Q: The target is a PqqD family protein from Bacillus: MTKYIRNPFVNSRVINNKFYISNHKQGYELNEVSKEIWVLLKNPTSINDITHYIIEEFDGDKDEISKDIEDFIIQLHSKELVDKV

The starting design is a minibinder of 74 residues: EEEEEEYDEDDGPLSPEELLFFAAFFIMNGLEDDPEIQALLEEAFKEFGFTNKAELIHTFYNLSKEYEEYLKKQ

Structure prediction before any mutation:
């Protein structure tokens, strides 16, 4: 199963009470849910495991949550903010 | 004996590379009207000697393009 982990050169900053992750080329603003996902990515973690964790923490449509998480991880990977392991 | 959790923070000042990136990022996303973001932009202008936002964006874009061109030659 494909797993993802934070890229080790990504920095995180709080600017104007908002949370950002960035490298020298790309950045992404995180909200409360995506910050929890970012915490999980300290260790190699699959999209399925991320989805399971988030669904337990938040009420909502499982299919919408799963799609949102997949889209988020794909965006982070395309920006080189996470690596495939 | 109480411990605070440390998540996702860097406390030091922005490096020159970060300062340029965030300045460009906020300008391109139309977020430059906020006072804290204005202060960040002023710092970027001082650090790099820019006179306007267009110059900053142009510099960021050119440096990214020159870096990619350099890698192609390796």

Where do they meet?

A: Mainly along the target's strands. The binder's opening loop hydrogen-bonds to target S12 and R13. Its first helix presents four phenylalanines to a surface that includes target I15 and Y20, while binder D34 and E36 reach target N16. All structures and binding effects here are model predictions, so experiments might show something different.

Q: Is the D10L/F26N variant a stronger binder?

A: No, it is predicted to be weaker, and the starting design stays as the reference, the best so far. There, loop residue D10 hydrogen-bonds to the backbone of target S12, and F26 in helix 1 rests on target I15 and Y20. A small, polar asparagine probably suits that hydrophobic patch poorly, but the variant cannot be placed reliably.

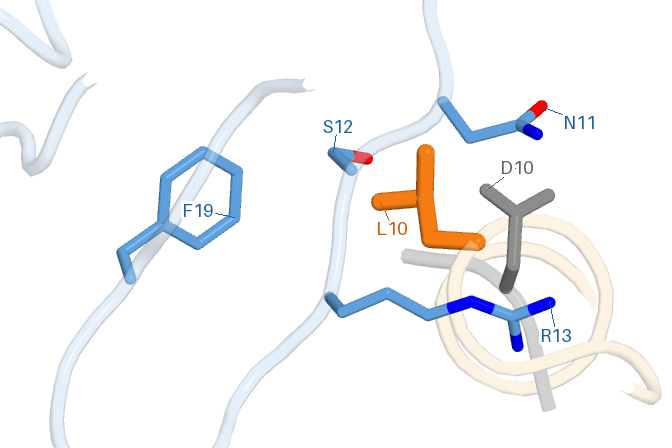
D10L overlaid on the earlier pose near target S12 and R13, with the old side chain gray, the new one orange and target residues blue. In every panel, a dashed line is a polar contact in that particular model; the text follows the consensus of the predictions, so the two can differ.

Q: Does D8E/F22I damage the interface?

A: Yes, predicted binding suffers. In the reference, D8 in the loop forms a salt bridge with target R6, and F22 in helix 1 lies against target R13, I15 and Y20. Lengthening the acid or removing the ring could spoil the fit, though there is no dependable pose to tell which.

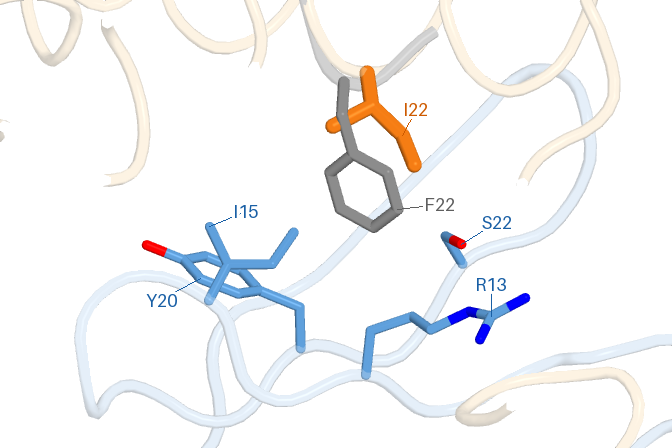
F22I overlaid on the earlier pose, beside target R13, I15 and Y20.

Q: Up, down, or flat: binding after F25M/Y67N?

A: Down, by prediction. F25 in helix 1 leans on target Y20, while Y67 in helix 3 only grazes target H24. Both rings disappear together, and the new binding arrangement is uncertain, so neither change can take the blame alone.

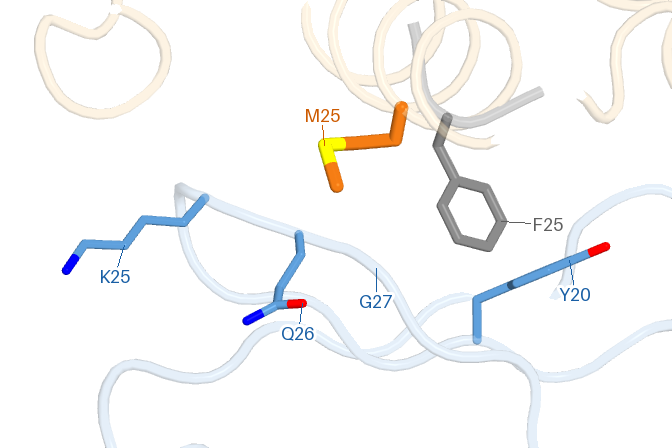
F25M with target Y20, K25, Q26 and G27.

Q: Is F26K/Y67W a gain-of-affinity pair?

A: No, it reduces predicted affinity, and no trustworthy pose emerges. Lysine puts a charge where F26 covers target I15 and Y20, and tryptophan adds bulk near target H24. This second loss with a polar residue at binder position 26 suggests that the patch prefers a hydrophobic partner, although each design carries another change.

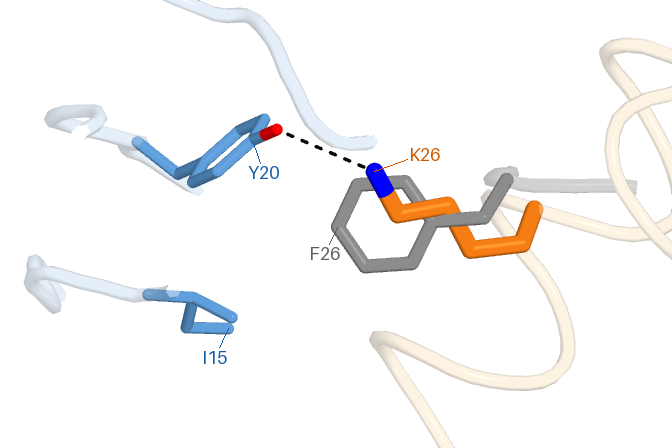
F26K beside target I15 and Y20.

Q: Does D10L/D11I make a stronger binder?

A: No, it is expected to bind about as well, so the reference stands. L10 gives up the hydrogen bonds to target S12 and lies against target R13, which binder position 11 only brushes either way. Packing may offset the lost bonds. This tolerance also points to F26N as the likelier problem in the first design.

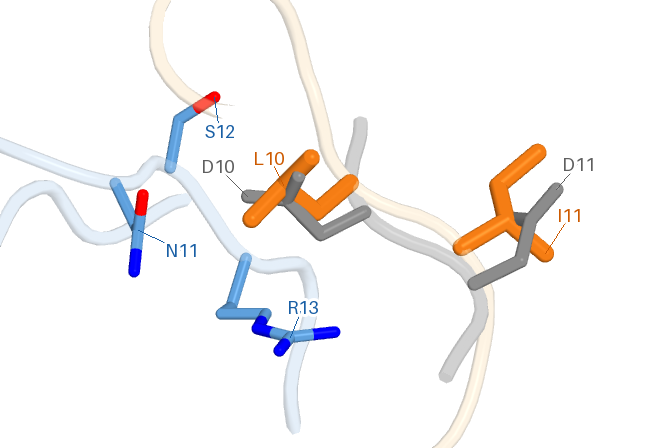
D10L/D11I with target N11, S12 and R13.

Q: Can you tell me whether L14M/F25Y damages the interface?

A: Predicted binding holds, though neither change is kept. In the loop, M14 retains leucine's contact with target R13 and also reaches target I15. Y25 meets target Y20 as phenylalanine does, and binder E18 adds packing against target R13. Both changes preserve the side chain's general character, which may be why little shifts.

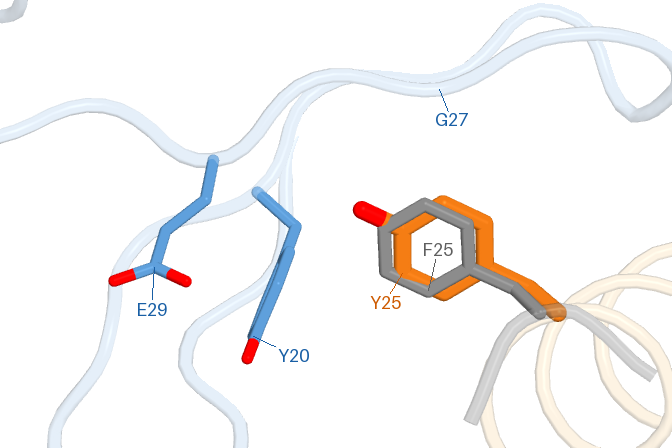
F25Y with target Y20, G27 and E29.

Q: Is binding up, down, or flat after Y67M/E68D?

A: Up in the prediction, and this becomes the reference. In helix 3, M67 settles against target H24, which tyrosine hardly reaches. E68 has no lasting contact, whereas D68 hydrogen-bonds to target H24 and forms a salt bridge with target K25. A flexible hydrophobic residue and a shorter acid seem to fit this target loop together. Binder Y7 also gains contact with target K35.

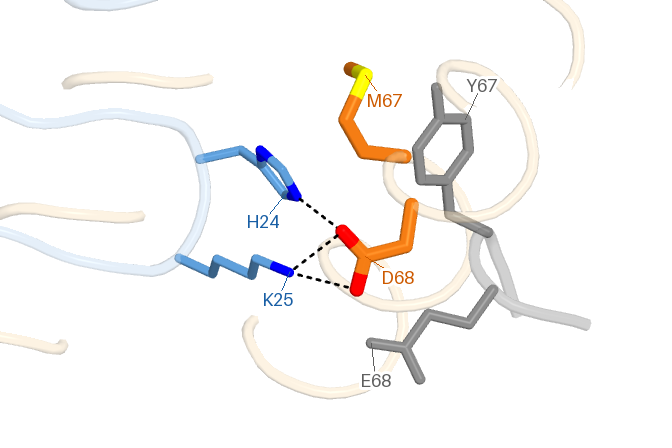
Y67M/E68D near target H24 and K25, with the old binder overlaid on the new pose.

Q: Does E6P/E18A bring a gain in affinity?

A: Yes, predicted affinity improves, and both changes carry forward. A18 in helix 1 trades glutamate's salt bridge with target R13 for packing against target N11. In the loop, P6 loses a faint contact with target V39. Binder F21 now meets target N23 and H24, and binder F22 reaches target N11, while the binder loop loses bonds to target R6 and S12. The small alanine may let the helix sit closer, but proline could also contribute by stiffening the loop.

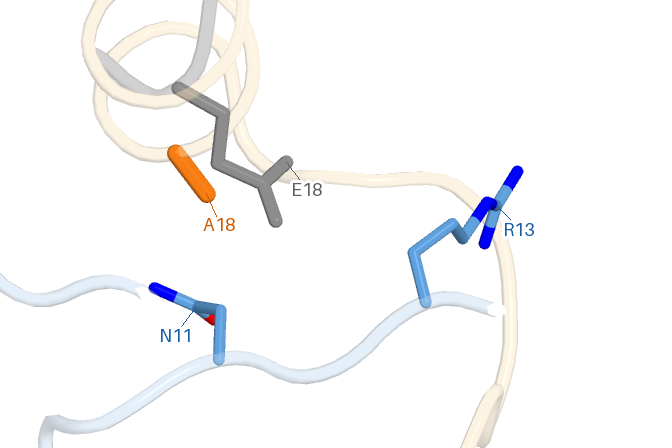
E18A beside target N11 and R13.

Q: Is the E9D/D10P variant a stronger binder?

A: Yes, it is modelled as stronger and becomes the reference. By now, E9 pairs with target R6 and D10 with target R13. Both salt bridges go, and D9 merely skims target S12. P10, however, nestles against target S12, R13, V14 and F19, making a backbone hydrogen bond with that valine. Its ring plausibly supplies nonpolar surface while holding the loop in shape to pair with the strand.

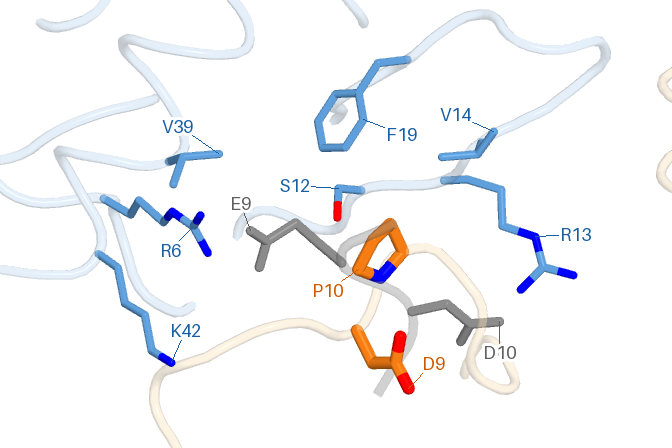
E9D/D10P with target residues including R6, S12, R13, V14 and F19.

Q: Does F21H/D34Q harm the interface?

A: Yes, binding is expected to suffer. H21 in helix 1 keeps the contacts with target N23 and H24 and adds a hydrogen bond to the former's backbone. Loop residue Q34 still hydrogen-bonds to target N16 but loses its packing there. A more polar ring or a looser loop may outweigh the new bond and the packing gained elsewhere on target I15 and H24.

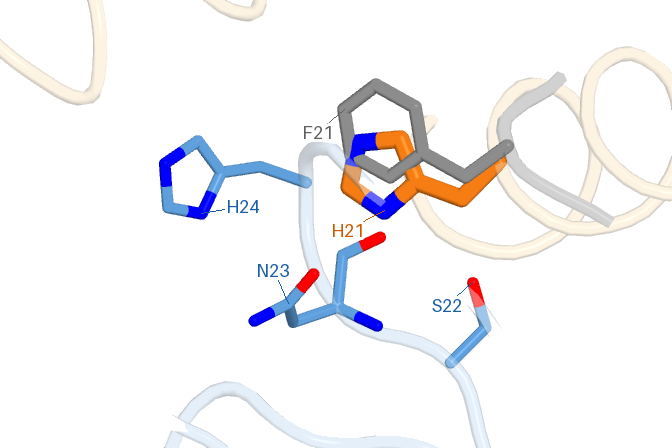
F21H with target S22, N23 and H24.

Q: Up, down, or flat with E3F/D11N?

A: Up by a large predicted margin, giving a new reference. The changed loop residues explain little: F3 grazes target F9, where E3 has no stable contact, and binder N11 brushes target R13 and V14 just as aspartate does. Nearby, binder E5 gains packing on target P8 and F9, and binder P6 on target F9. The benefit may be indirect, with a less acidic loop settling better against the target.

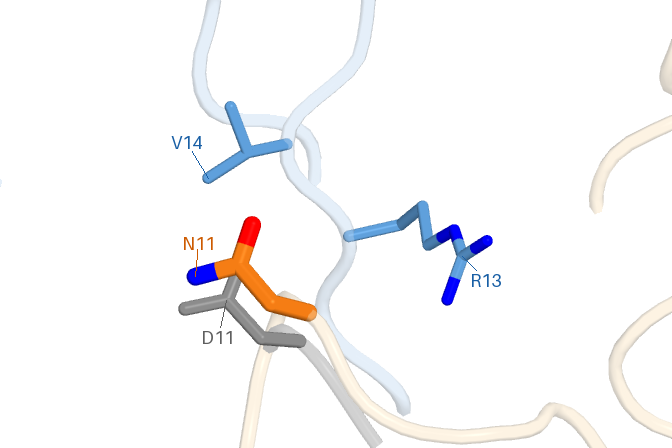
D11N beside target R13 and V14.

Q: Is F21Q/D68H a gain-of-affinity pair?

A: No, computed affinity falls. Q21 still contacts target N23 and H24 and adds a hydrogen bond to target N11. H68 lies against target K25 but loses aspartate's salt bridge there and its hydrogen bond to target H24. Binder S64 also stops packing on that histidine. Losing the acid, the aromatic ring or both could account for the drop.

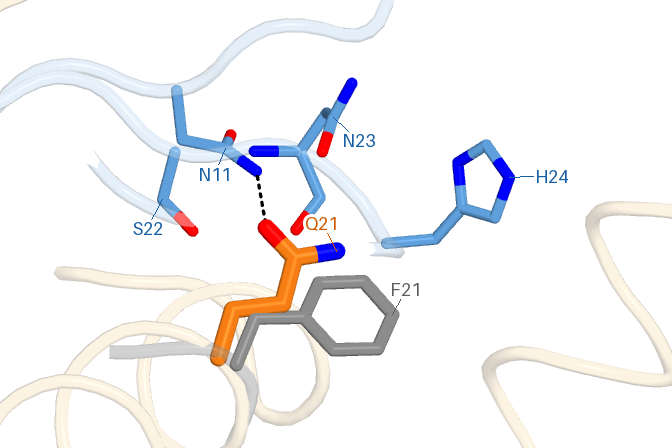
F21Q with target N11, S22, N23 and H24.

Q: Does E5V/F22H bind more strongly?

A: No, it is predicted to bind more weakly. V5 loses glutamate's contacts with target P8 and F9. H22 touches the same stretches as phenylalanine, target N11 to R13 and Y20 to S22, and adds hydrogen bonds to target N11 and S22. Those bonds may not repay the cost of taking a polar ring out of water, though the lost loop contacts could matter too.

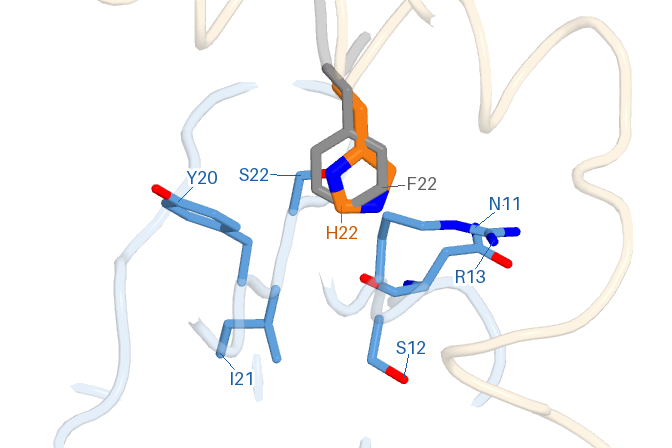
F22H among target N11, S12, R13, Y20, I21 and S22.

Q: Would F3L/D9E damage the interface?

A: Yes, predicted binding suffers badly. The direct losses are faint contacts, from F3 to target F9 and from D9 to target S12. But binder E5 and P6 also release the patch at target P8 and F9, even as binder L14 gains target N11. That patch is engaged in the earlier large improvement, suggesting that the loop's placement matters greatly.

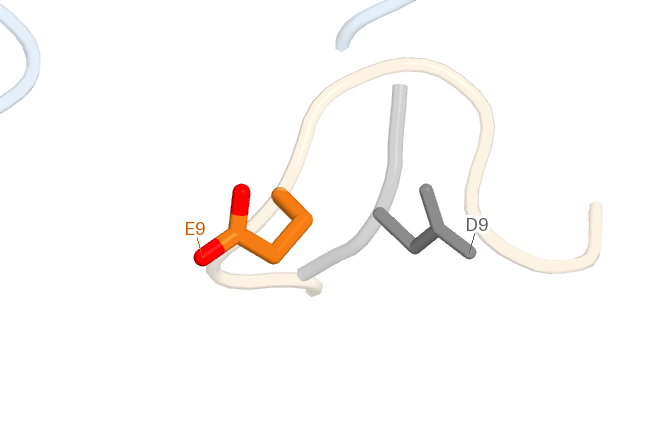
D9E, with no target residue near enough to be drawn.

Q: Up, down, or flat: binding after L14K/E36R?

A: Far down, in the prediction. Loop residue K14 stays against target R13 and adds a hydrogen bond to the backbone of target S12, but brings a positive charge beside an arginine. R36 in helix 2 still touches target N16 but loses the hydrogen bond to its backbone. Binder D8 shifts to target N11 and S12, giving up the salt bridges it now has with target R6 and K42. Added positive charge probably suits this basic surface poorly.

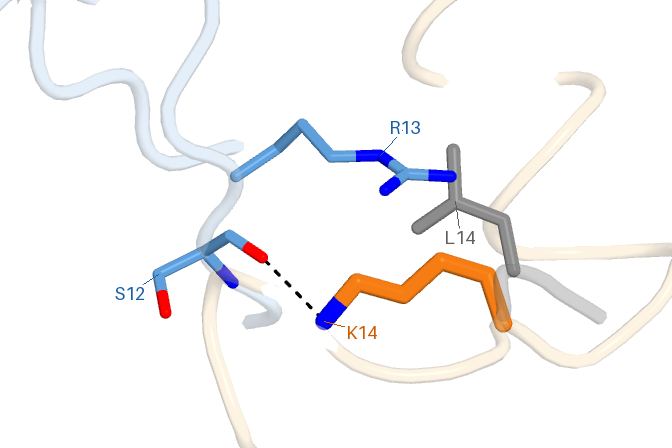
L14K beside target S12 and R13.

Q: Does A18G/F26V improve affinity?

A: No, it sharply reduces predicted affinity. G18 keeps only a trace of alanine's contact with target N11, and V26 no longer reaches target I15 and Y20, although binder I37 picks up that isoleucine. Both changes remove packing surface, and since glycine and valine are poorer helix formers, helix 1 may also be less stable.

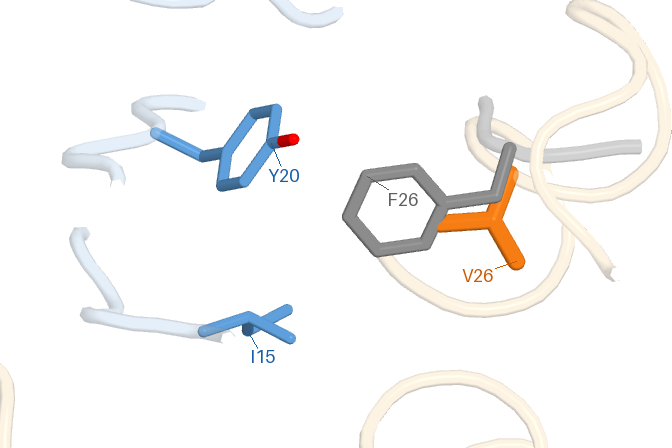
F26V with target I15 and Y20.

Q: Is the L14H/L71F variant a stronger binder?

A: No, it is modelled as much weaker. H14 keeps the contact with target R13 and bonds to the backbone of target S12. F71 in helix 3 keeps target F9 and adds target H24. Yet binder D8 again shifts toward target S12, and binder E5 and P6 come off target F9. A polar residue at position 14 may redirect the loop, or the larger F71 may displace it.

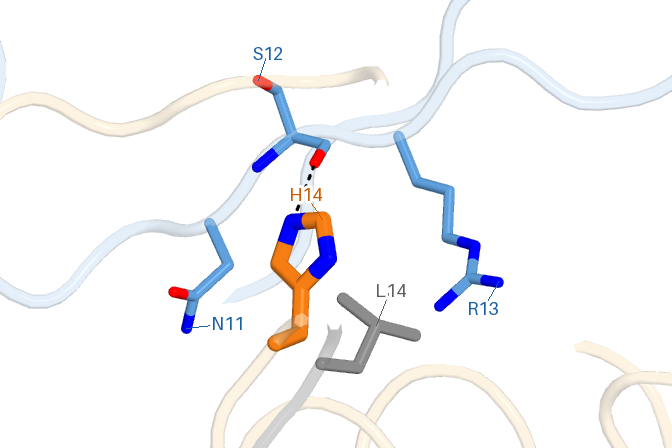
L14H with target N11, S12 and R13.

Q: Can you tell me whether E4F/M67F damages the interface?

A: Yes, predicted binding suffers, and the binder docks differently. In the reference, loop residue E4 skims target F9, and M67 lies against target F9 and H24. Now F4 sits among target Y28, L30 and F72, while F67 meets a surface including target V14, F19 and W38. The added rings may favor another arrangement, so their contacts cannot be read as additions to the old interface.

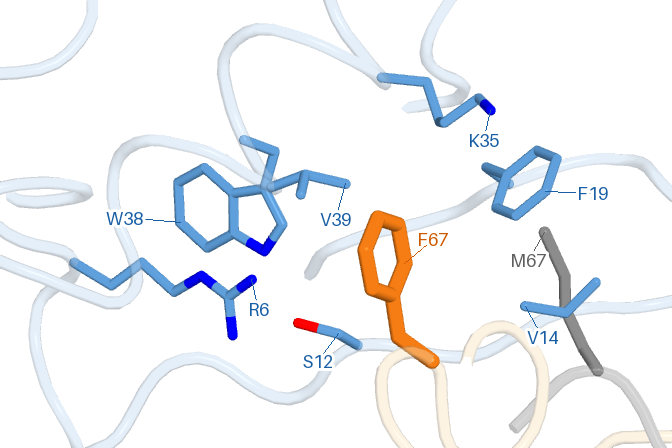
M67F near target S12, V14, F19 and W38, with the old binder overlaid on the new pose.

Q: Which design comes out best overall?

A: The one carrying E3F/E6P/E9D/D10P/D11N/E18A/Y67M/E68D. It is predicted to bind far better than the start, with a confidently modelled interface.

Its sequence is: EEFEEPYDDPNGPLSPEALLFFAAFFIMNGLEDDPEIQALLEEAFKEFGFTNKAELIHTFYNLSKEMDEYLKKQ

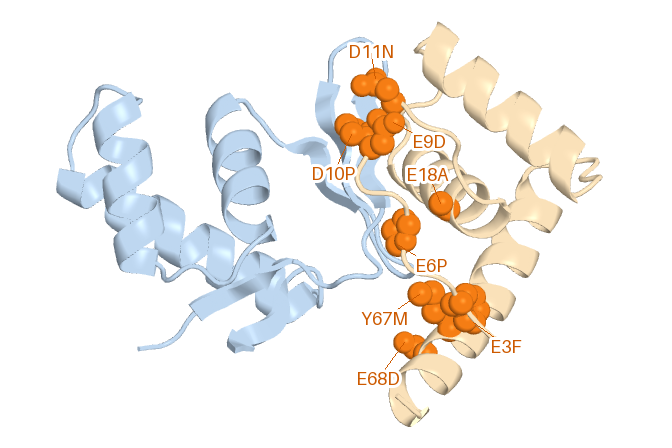
The whole final complex, with the target pale blue, the binder pale orange and side chains that differ from the start as orange spheres.

Q: What does this target want from a binder?

A: The changes come in pairs, so individual preferences are inferences. In helix 1, the predictions favor an aromatic face: F21 on target N23 and H24, F22 across the strands, F25 or perhaps tyrosine on target Y20, and F26 on target I15 and Y20. A small A18 fits beside target N11.

They also favor an opening loop with P10 against target V14, a hydrophobic residue at position 14, an acidic D8 near target R6 and K42, and E5 and P6 over target F9. Binder D34 and E36 hydrogen-bond to target N16, while flexible M67 and acidic D68 engage target H24 and K25.

The predictions argue against polar or smaller replacements on the aromatic face, added positive charge near target R13 or N16, and changes that pull the loop off target F9. An extra hydrogen bond does not rescue any design here that gives up a central hydrophobic side chain.